Student: The target is a SET domain-containing protein: MYRPLPDGLTIKESNVQGLGLFATKDFDADIVLGIVHIQNKNFPHGYIRTALGAFYNHSEDPNCVNVKGFWHQLPVCYLKTIRTIKAGEELTAKYTLYKDFKE

The starting nanobody, numbered sequentially along its chain, is: ELQLVESGGGLVQAGGSLTVSCAASGFTFRYFFMGWSRQAPGKERELVAGIDVLGNPNYADTVKGRFTISRDNAKNTLYLQMNSLKPEDTAMYYCAREGIYDRDGKTETYWGQGTQVTVSG

Modelled complex:
């Protein structure tokens, strides 16, 4: 069966803007949810964005971040939780480059 | 204050082994991709090995099978075990932390000051 999103995630109308990414189960902090893009210099912008990467909305106080990884030796970015997320919550990340640690 | 402090470099004979380490502070270590790069005199800095938040490593072809990257999230420490060393492995070895990526895949990389590895013979 084709699944465009990882288990526990869905797309719904967002209270923030348009469609958004939502949890259908609880997630602890520090959980890798899936790949948001695959990086390759031969792509027009150096990457292709996955379905997961297309649906999260921006927040200045996000509950997720993007971090580099490797999937079968391919350079990717993952979406990862940075705090506990309850079923029904919208998942968000900061869209623009941000200082990459919190004090 | 973010700090990456490498140690363990030195002089080693060809065929020998050496472990370098990187003590990290000032950030939540387990949240970040970590890596090792090296720079020999007169050459560009090159990636040697990286390790992601899930523990998946990746290696440059020139070191694959000889070097092993690992991380200890409880000790905030990154390691590079270097075996079967060759004179061409002589370089300054830098610890690196890749930052949080923006939506377009851009990030900032933070570097340590490096530790010298010299392979004679």
């Amino acid at each position: 069966m084709y699944r465009p999103l990882p288990d526990g995630l869905t797309i719904k109308e967002s209270n923030v803007q348009g469609l958004g990414l939502f949890a259908t189960k609880d997630f602890d902090a520090d959980i890798v949810l899936g790949i948001v893009h695959i990086q390759n210099k031969n792509f027009p912008h150096g990457y292709i964005r996955t379905a997961l990467g297309a649906f999260y909305n921006h927040s200045e106080d996000p509950n997720c971040v993007n971090v580099k990884g490797f999937w079968h030796q391919l350079p990717v970015c993952y979406l990862k939780t940075i705090r506990t997320i309850k079923a029904g919550e919208e998942l968000t990340a900061k869209y623009t480059l941000y200082k990459d640690f919190k004090e | 204050e973010l700090q990456l402090v490498e140690s363990g470099g030195g002089l080693v004979q060809a065929g020998g082994s050496l472990t370098v380490s990187c003590a990290a502070s000032g950030f939540t270590f387990r949240y970040f991709f970590m890596g090792w790069s090296r720079q020999a005199p007169g050459k560009e800095r090159e990636l040697v090995a990286g390790i992601d938040v899930l523990g998946n490593p990746n290696y440059a072809d020139t070191v694959k099978g000889r070097f092993t990257i690992s991380r200890d999230n409880a000790k905030n420490t990154l390691y590079l075990q270097m075996n079967s060393l060759k004179p061409e492995d002589t370089a300054m070895y830098y610890c690196a932390r890749e930052g949080i990526y923006d939506r377009d895949g851009k990030t900032e990389t933070y570097w340590g000051q490096g530790t010298q590895v010299t392979v004679s013979g």

Tutor: All structures here are predicted, and every verdict on binding is computed from them rather than measured.

Student: The first trial is G50L in CDR2, where the glycine only grazes target F70. Does it leave binding better or worse than at the start?

Tutor: Far worse, by prediction, so the start remains the running best. The variant has no reliable placement on the target. There may be too little room beside F70 for a side chain.

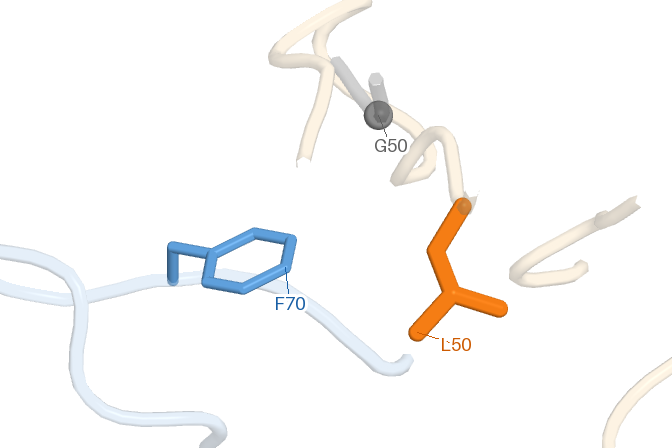
G50L beside target F70, with the old residue gray, the new one orange and target residues blue. Throughout, dashed lines are the polar contacts of just the one model drawn; the text follows the consensus of the predictions, so the two can differ.

Student: Binder F33, in CDR1, rests against target K68 and F70. Is binding diminished in the F33E variant?

Tutor: Yes, predicted binding is greatly diminished, and no dependable complex emerges. Glutamate probably cannot replace a ring that covers F70 and the hydrocarbon stem of K68, even though its charge complements the lysine.

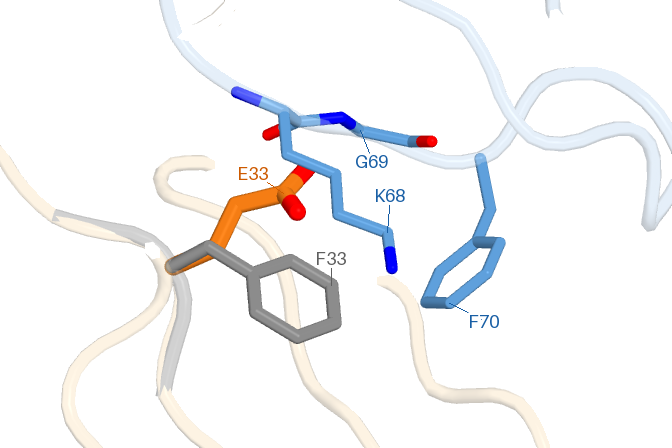
F33E laid onto the earlier design's pose, with target K68, G69 and F70.

Student: Binder R103, in CDR3, lies against target R49, Y56 and Y95, and hydrogen-bonds with R49, G53, A54 and Y95. Would R103K be a step backward?

Tutor: Yes, modelled binding worsens, and the pose becomes uncertain. Lysine keeps the charge, which suggests that arginine's reach and flat, hydrogen-bonding tip matter here.

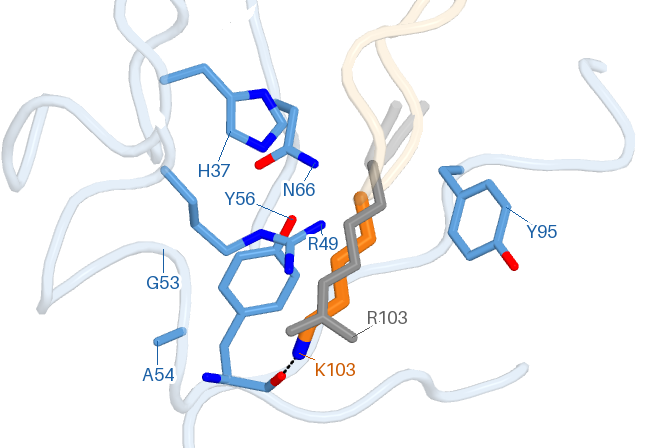
R103K among target R49, G53, A54, Y56 and Y95.

Student: Binder P57, in CDR2, only brushes target F70 and Q73. Tell me whether P57T binds better or worse than the running best.

Tutor: Better, in the prediction, so P57T is carried forward. Threonine touches the same residues just as lightly, while binder R103 loses hydrogen bonds to target G53 and Y95, keeping its backbone pairing with the latter. These contacts do not explain the gain.

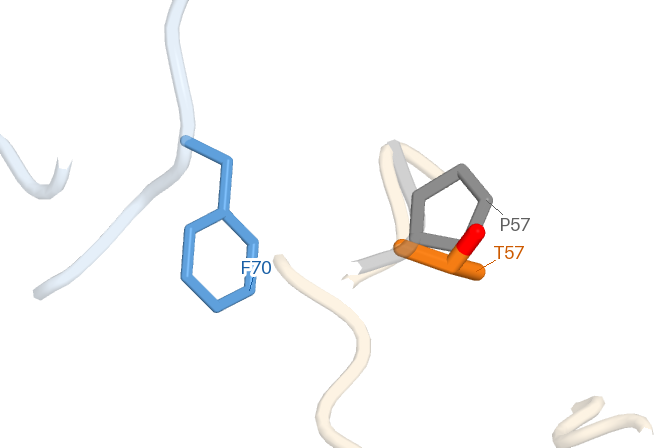
P57T near target F70.

Student: Binder Y101, in CDR3, pairs backbones with target N66 and sits against N66, V67, K68 and C77. Does Y101D diminish binding?

Tutor: Yes, computed binding is diminished, with no trustworthy pose. Aspartate could in principle keep the backbone bond, so the likely cost is trading a broad ring for a small, charged group.

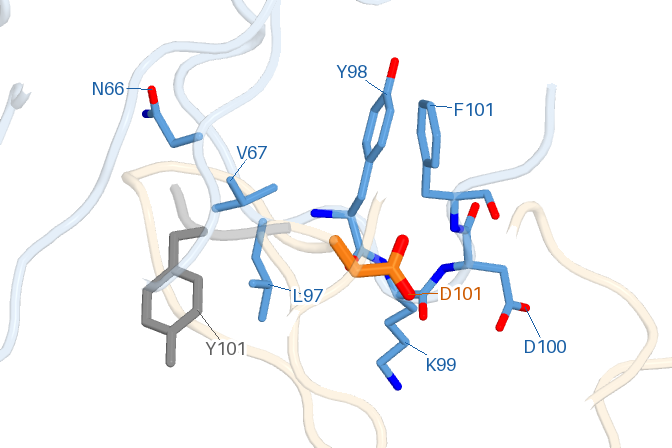
Y101D laid onto the earlier design's pose, with target N66, V67, L97 and Y98.

Student: Binder L54, in CDR2, nestles against target V32 and Y78. Would L54D set the binder back?

Tutor: Yes, predicted binding worsens sharply, and the binder finds no convincing position. Those target residues offer a greasy surface, where aspartate would presumably give up water without gaining a charged partner.

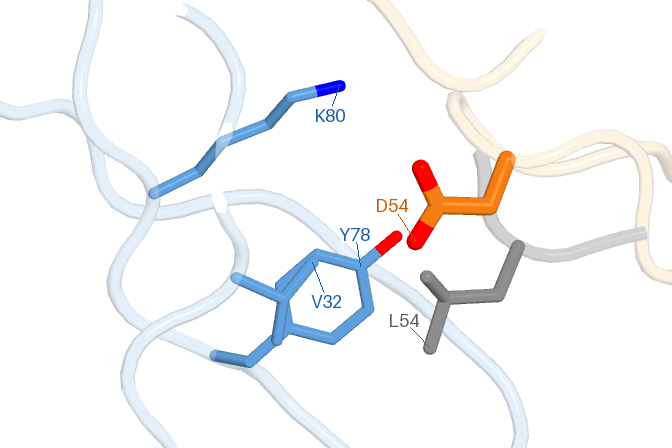
L54D with target V32, Y78 and K80.

Student: Binder R103 now contacts target R49 and Y95, with hydrogen bonds to both and to H37 and A54. Does R103E leave binding better or worse?

Tutor: Far worse, as modelled, with no reliable pose. A negative charge might look attractive beside target R49, but arginine's fit apparently outweighs any repulsion between the two arginines.

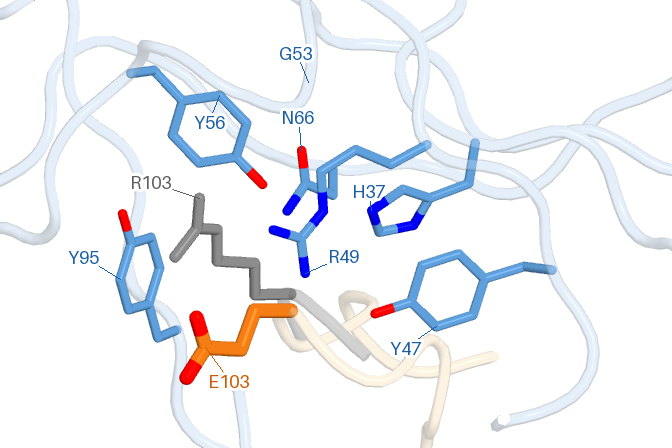
R103E among target H37, R49, Y56 and Y95.

Student: Binder D104, in CDR3, makes a salt bridge with target R49 and a hydrogen bond to Y47. Is binding diminished with D104R?

Tutor: Yes, severely in the prediction, and the complex is left uncertain. The mutation probably turns attraction to R49 into repulsion, in a spot where binder R103 already brings positive charge.

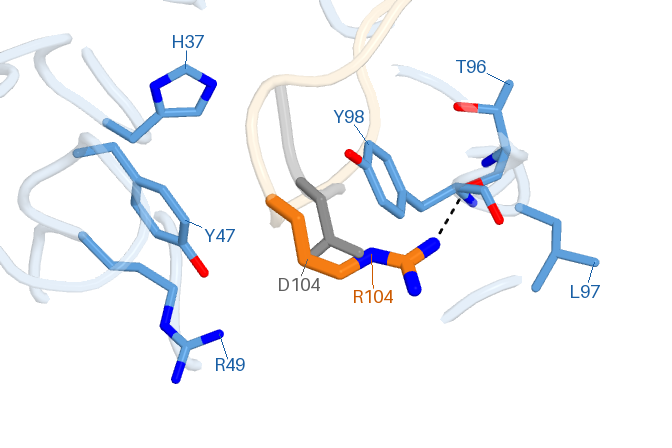
D104R with target H37, Y47 and R49.

Student: Binder E108, also in CDR3, just skims target L97. Would E108K be a step backward?

Tutor: No, a predicted step forward, and E108K joins P57T in the running best. Lysine leans on target Y98. Binder I100 gains contact with target L97 and a backbone hydrogen bond to Y98, and binder Y31 gains one to target K80. Meanwhile, binder Y101 loses contact with target V67, and binder D104 its bond to target Y47. A closer fit along the target's Y98 loop may outweigh those losses.

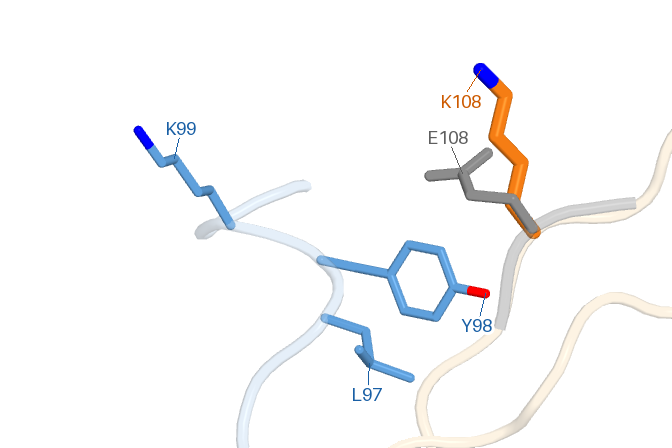
E108K beside target L97, Y98 and K99.

Student: Binder R103 still lies against target R49 and Y95, its backbone bonding to both and to H37. Tell me whether R103V leaves binding better or worse.

Tutor: Far worse, by computation, with no credible placement. Valine is short and branched, so it likely cannot fill the space that arginine occupies.

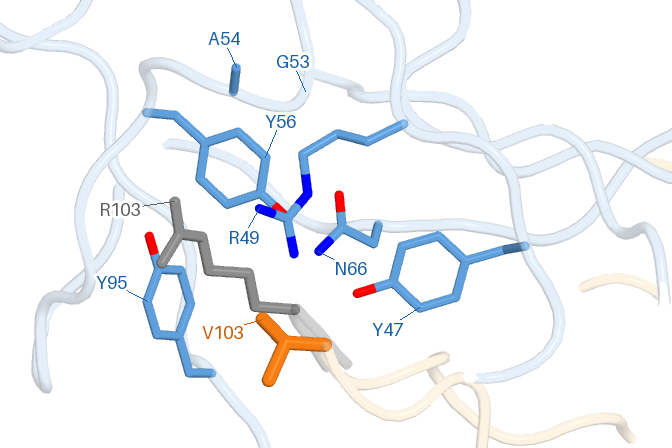
R103V among target R49, G53, A54, Y56 and Y95.

Student: In this running best, binder Y101 touches target N66, K68 and C77 and keeps its backbone bond to N66. Is binding diminished by Y101D here?

Tutor: Yes, predicted binding falls steeply, again without a settled pose. The contacts gained with E108K apparently cannot make up for losing this ring.

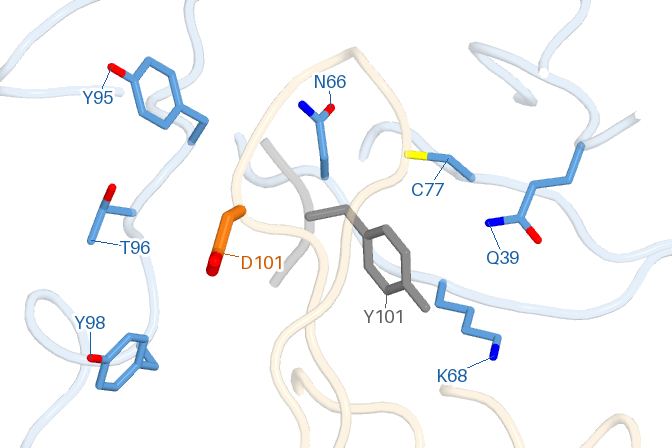
Y101D with target N66, K68 and C77.

Student: Binder I100, in CDR3, touches target V65 and L97, and its backbone hydrogen-bonds to Y98. Would I100Y be a step backward?

Tutor: No, a large step forward in modelled binding, so the running best now carries P57T+E108K+I100Y. Tyrosine keeps the backbone bond and gives up L97 to lie along target V65, N66 and V67. Binder E98 exchanges simple contact with target K68 for a salt bridge, while binder Y101 loses its packing against target N66. The larger ring probably helps by covering more of that strand.

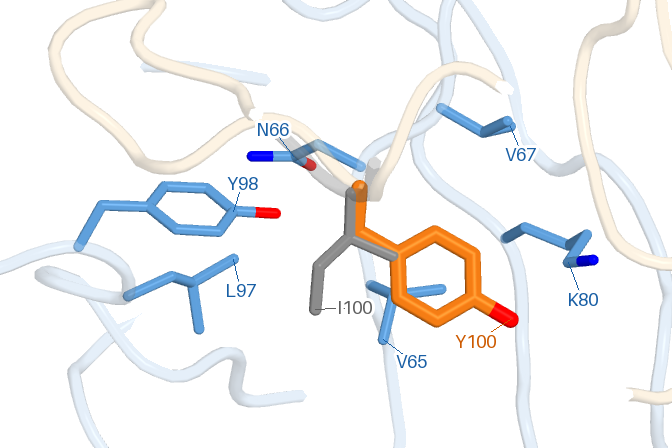
I100Y with target V65, N66, V67, L97 and Y98.

Student: Binder N56, in CDR2, hydrogen-bonds to the backbone of target F70. Is N56Y better or worse than the running best?

Tutor: Far worse, the prediction says. The ring meets target F70 and W71, but the hydrogen bond disappears, as does the one from binder N58 to target Q73, among other shifts. Added surface seems a poor substitute for these polar links.

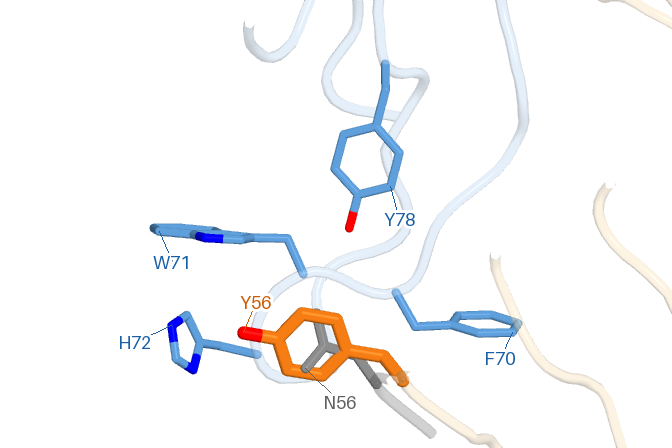
N56Y beside target F70, W71, H72 and Y78.

Student: Binder D104 by now has only glancing contact with target H37, Y47, R49 and Y95. Is binding diminished in the D104Y variant?

Tutor: No, predicted binding is about equal, and the running best keeps D104. Tyrosine settles against target Y95, and the backbone of binder R103 gains a hydrogen bond to target Y47. The acid looks dispensable in this design, so the trouble with D104R may lie mainly in its positive charge.

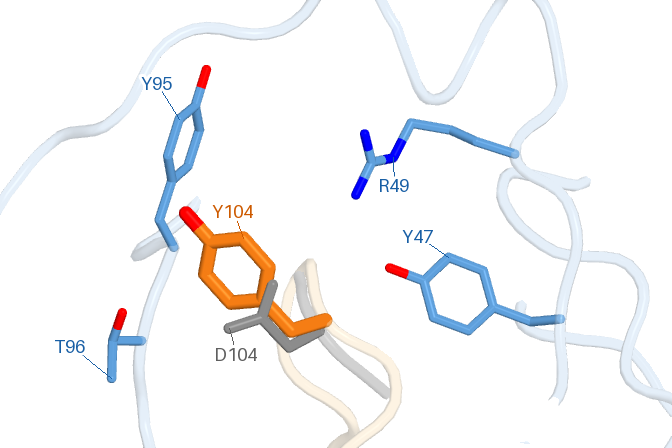
D104Y with target Y47, R49, Y95 and T96.

Student: Binder R103 currently presses against target R49, Y56 and Y95, with backbone bonds to H37, R49 and Y95. Would R103N be a setback?

Tutor: Yes, computed binding worsens greatly. Asparagine keeps those backbone bonds and the Y95 contact, and even hydrogen-bonds to target R49 and Y56, but no longer packs against either. Binder Y100 also loses contact with target N66. Together with the other replacements, this points to arginine's long, flat-tipped shape as the requirement.

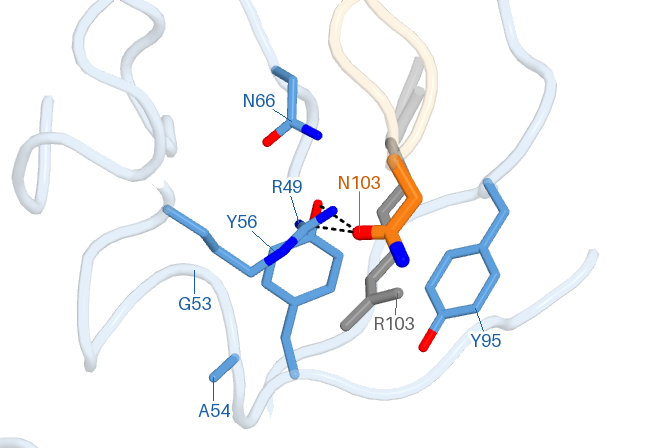
R103N among target R49, Y56 and Y95.

Student: Binder N58, in CDR2, touches target F70 and hydrogen-bonds to Q73. Does N58H leave binding better or worse?

Tutor: Neither; predicted binding looks about equal, so N58 stays. Histidine preserves both interactions, which probably explains the tolerance. Elsewhere, binder Y101 regains packing with target N66, and binder E98 loses its salt bridge to target K68.

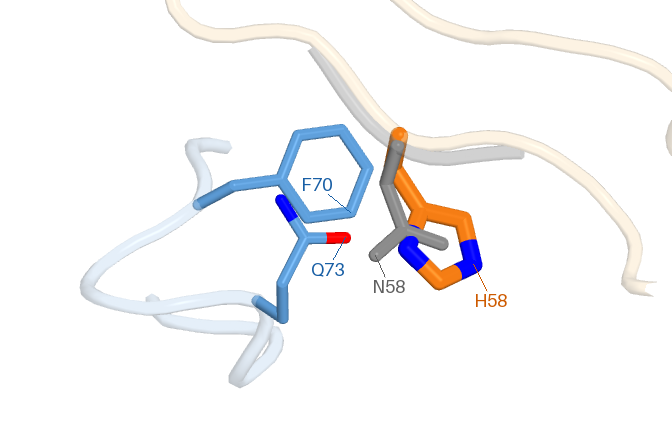
N58H beside target F70 and Q73.

Student: Starting from that same asparagine, with its links to target F70 and Q73, is binding diminished by N58V?

Tutor: Yes, heavily, as modelled. Valine still touches F70, but its side chain cannot hydrogen-bond to Q73. Since histidine keeps that bond and is tolerated, a polar partner for Q73 appears important.

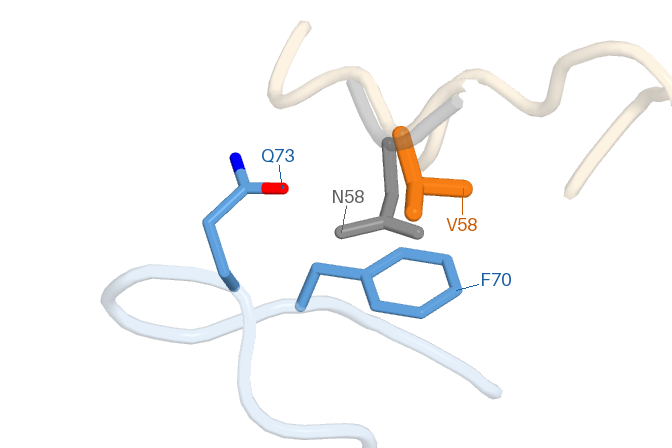
N58V beside target F70 and Q73.

Student: Binder G50 remains in faint contact with target F70. Would G50S be a step backward?

Tutor: Yes, a large one in predicted binding, with no dependable pose. Small serine fares badly just as leucine does, suggesting either very tight space or a backbone shape that needs glycine.

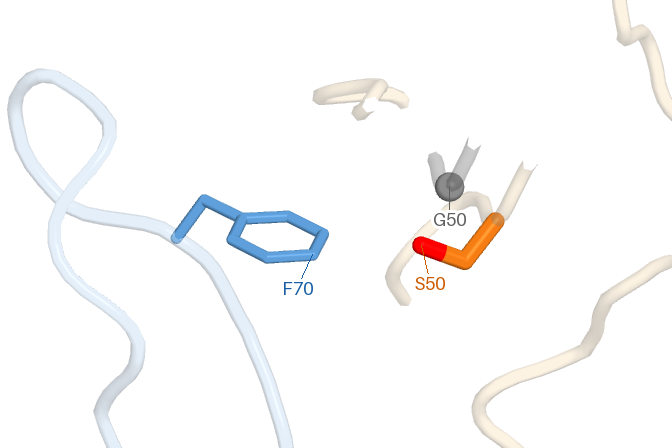
G50S near target F70.

Student: Which design comes out best overall?

Tutor: The one carrying P57T+I100Y+E108K. It is predicted to bind far better than the start, and its interface is modelled with confidence. Its sequence is: ELQLVESGGGLVQAGGSLTVSCAASGFTFRYFFMGWSRQAPGKERELVAGIDVLGNTNYADTVKGRFTISRDNAKNTLYLQMNSLKPEDTAMYYCAREGYYDRDGKTKTYWGQGTQVTVSG

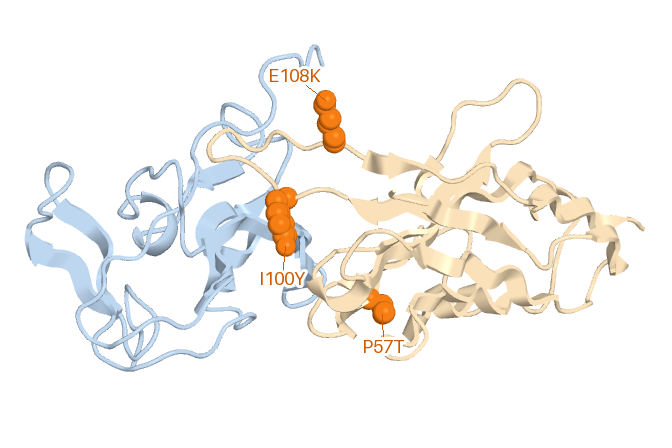
The whole final complex, with the target pale blue, the binder pale orange and binder side chains T57, Y100 and K108 as orange spheres.

Student: What does this target want from a binder?

Tutor: In CDR3, the predictions favor aromatic rings at binder positions 100 and 101, along the target strand from V65 to K68. They favor arginine at 103, against target R49, Y56 and Y95, and lysine over glutamate at 108, beside target Y98.

Around target F70, they favor phenylalanine at binder position 33, glycine at 50 and a hydrogen-bonding asparagine at 56. Threonine does better than proline at 57, for unclear reasons, and either asparagine or histidine at 58 can reach target Q73. Nearby, a hydrophobic leucine at binder position 54 suits target V32 and Y78.

The predictions argue against acids at binder positions 33, 54 and 101, adding a side chain at 50, shortening or reversing the charge of R103, and trading away the hydrogen bonds at 56 and 58. Position 104 accepts aspartate or tyrosine, but arginine there, close to target R49, is expected to weaken binding greatly.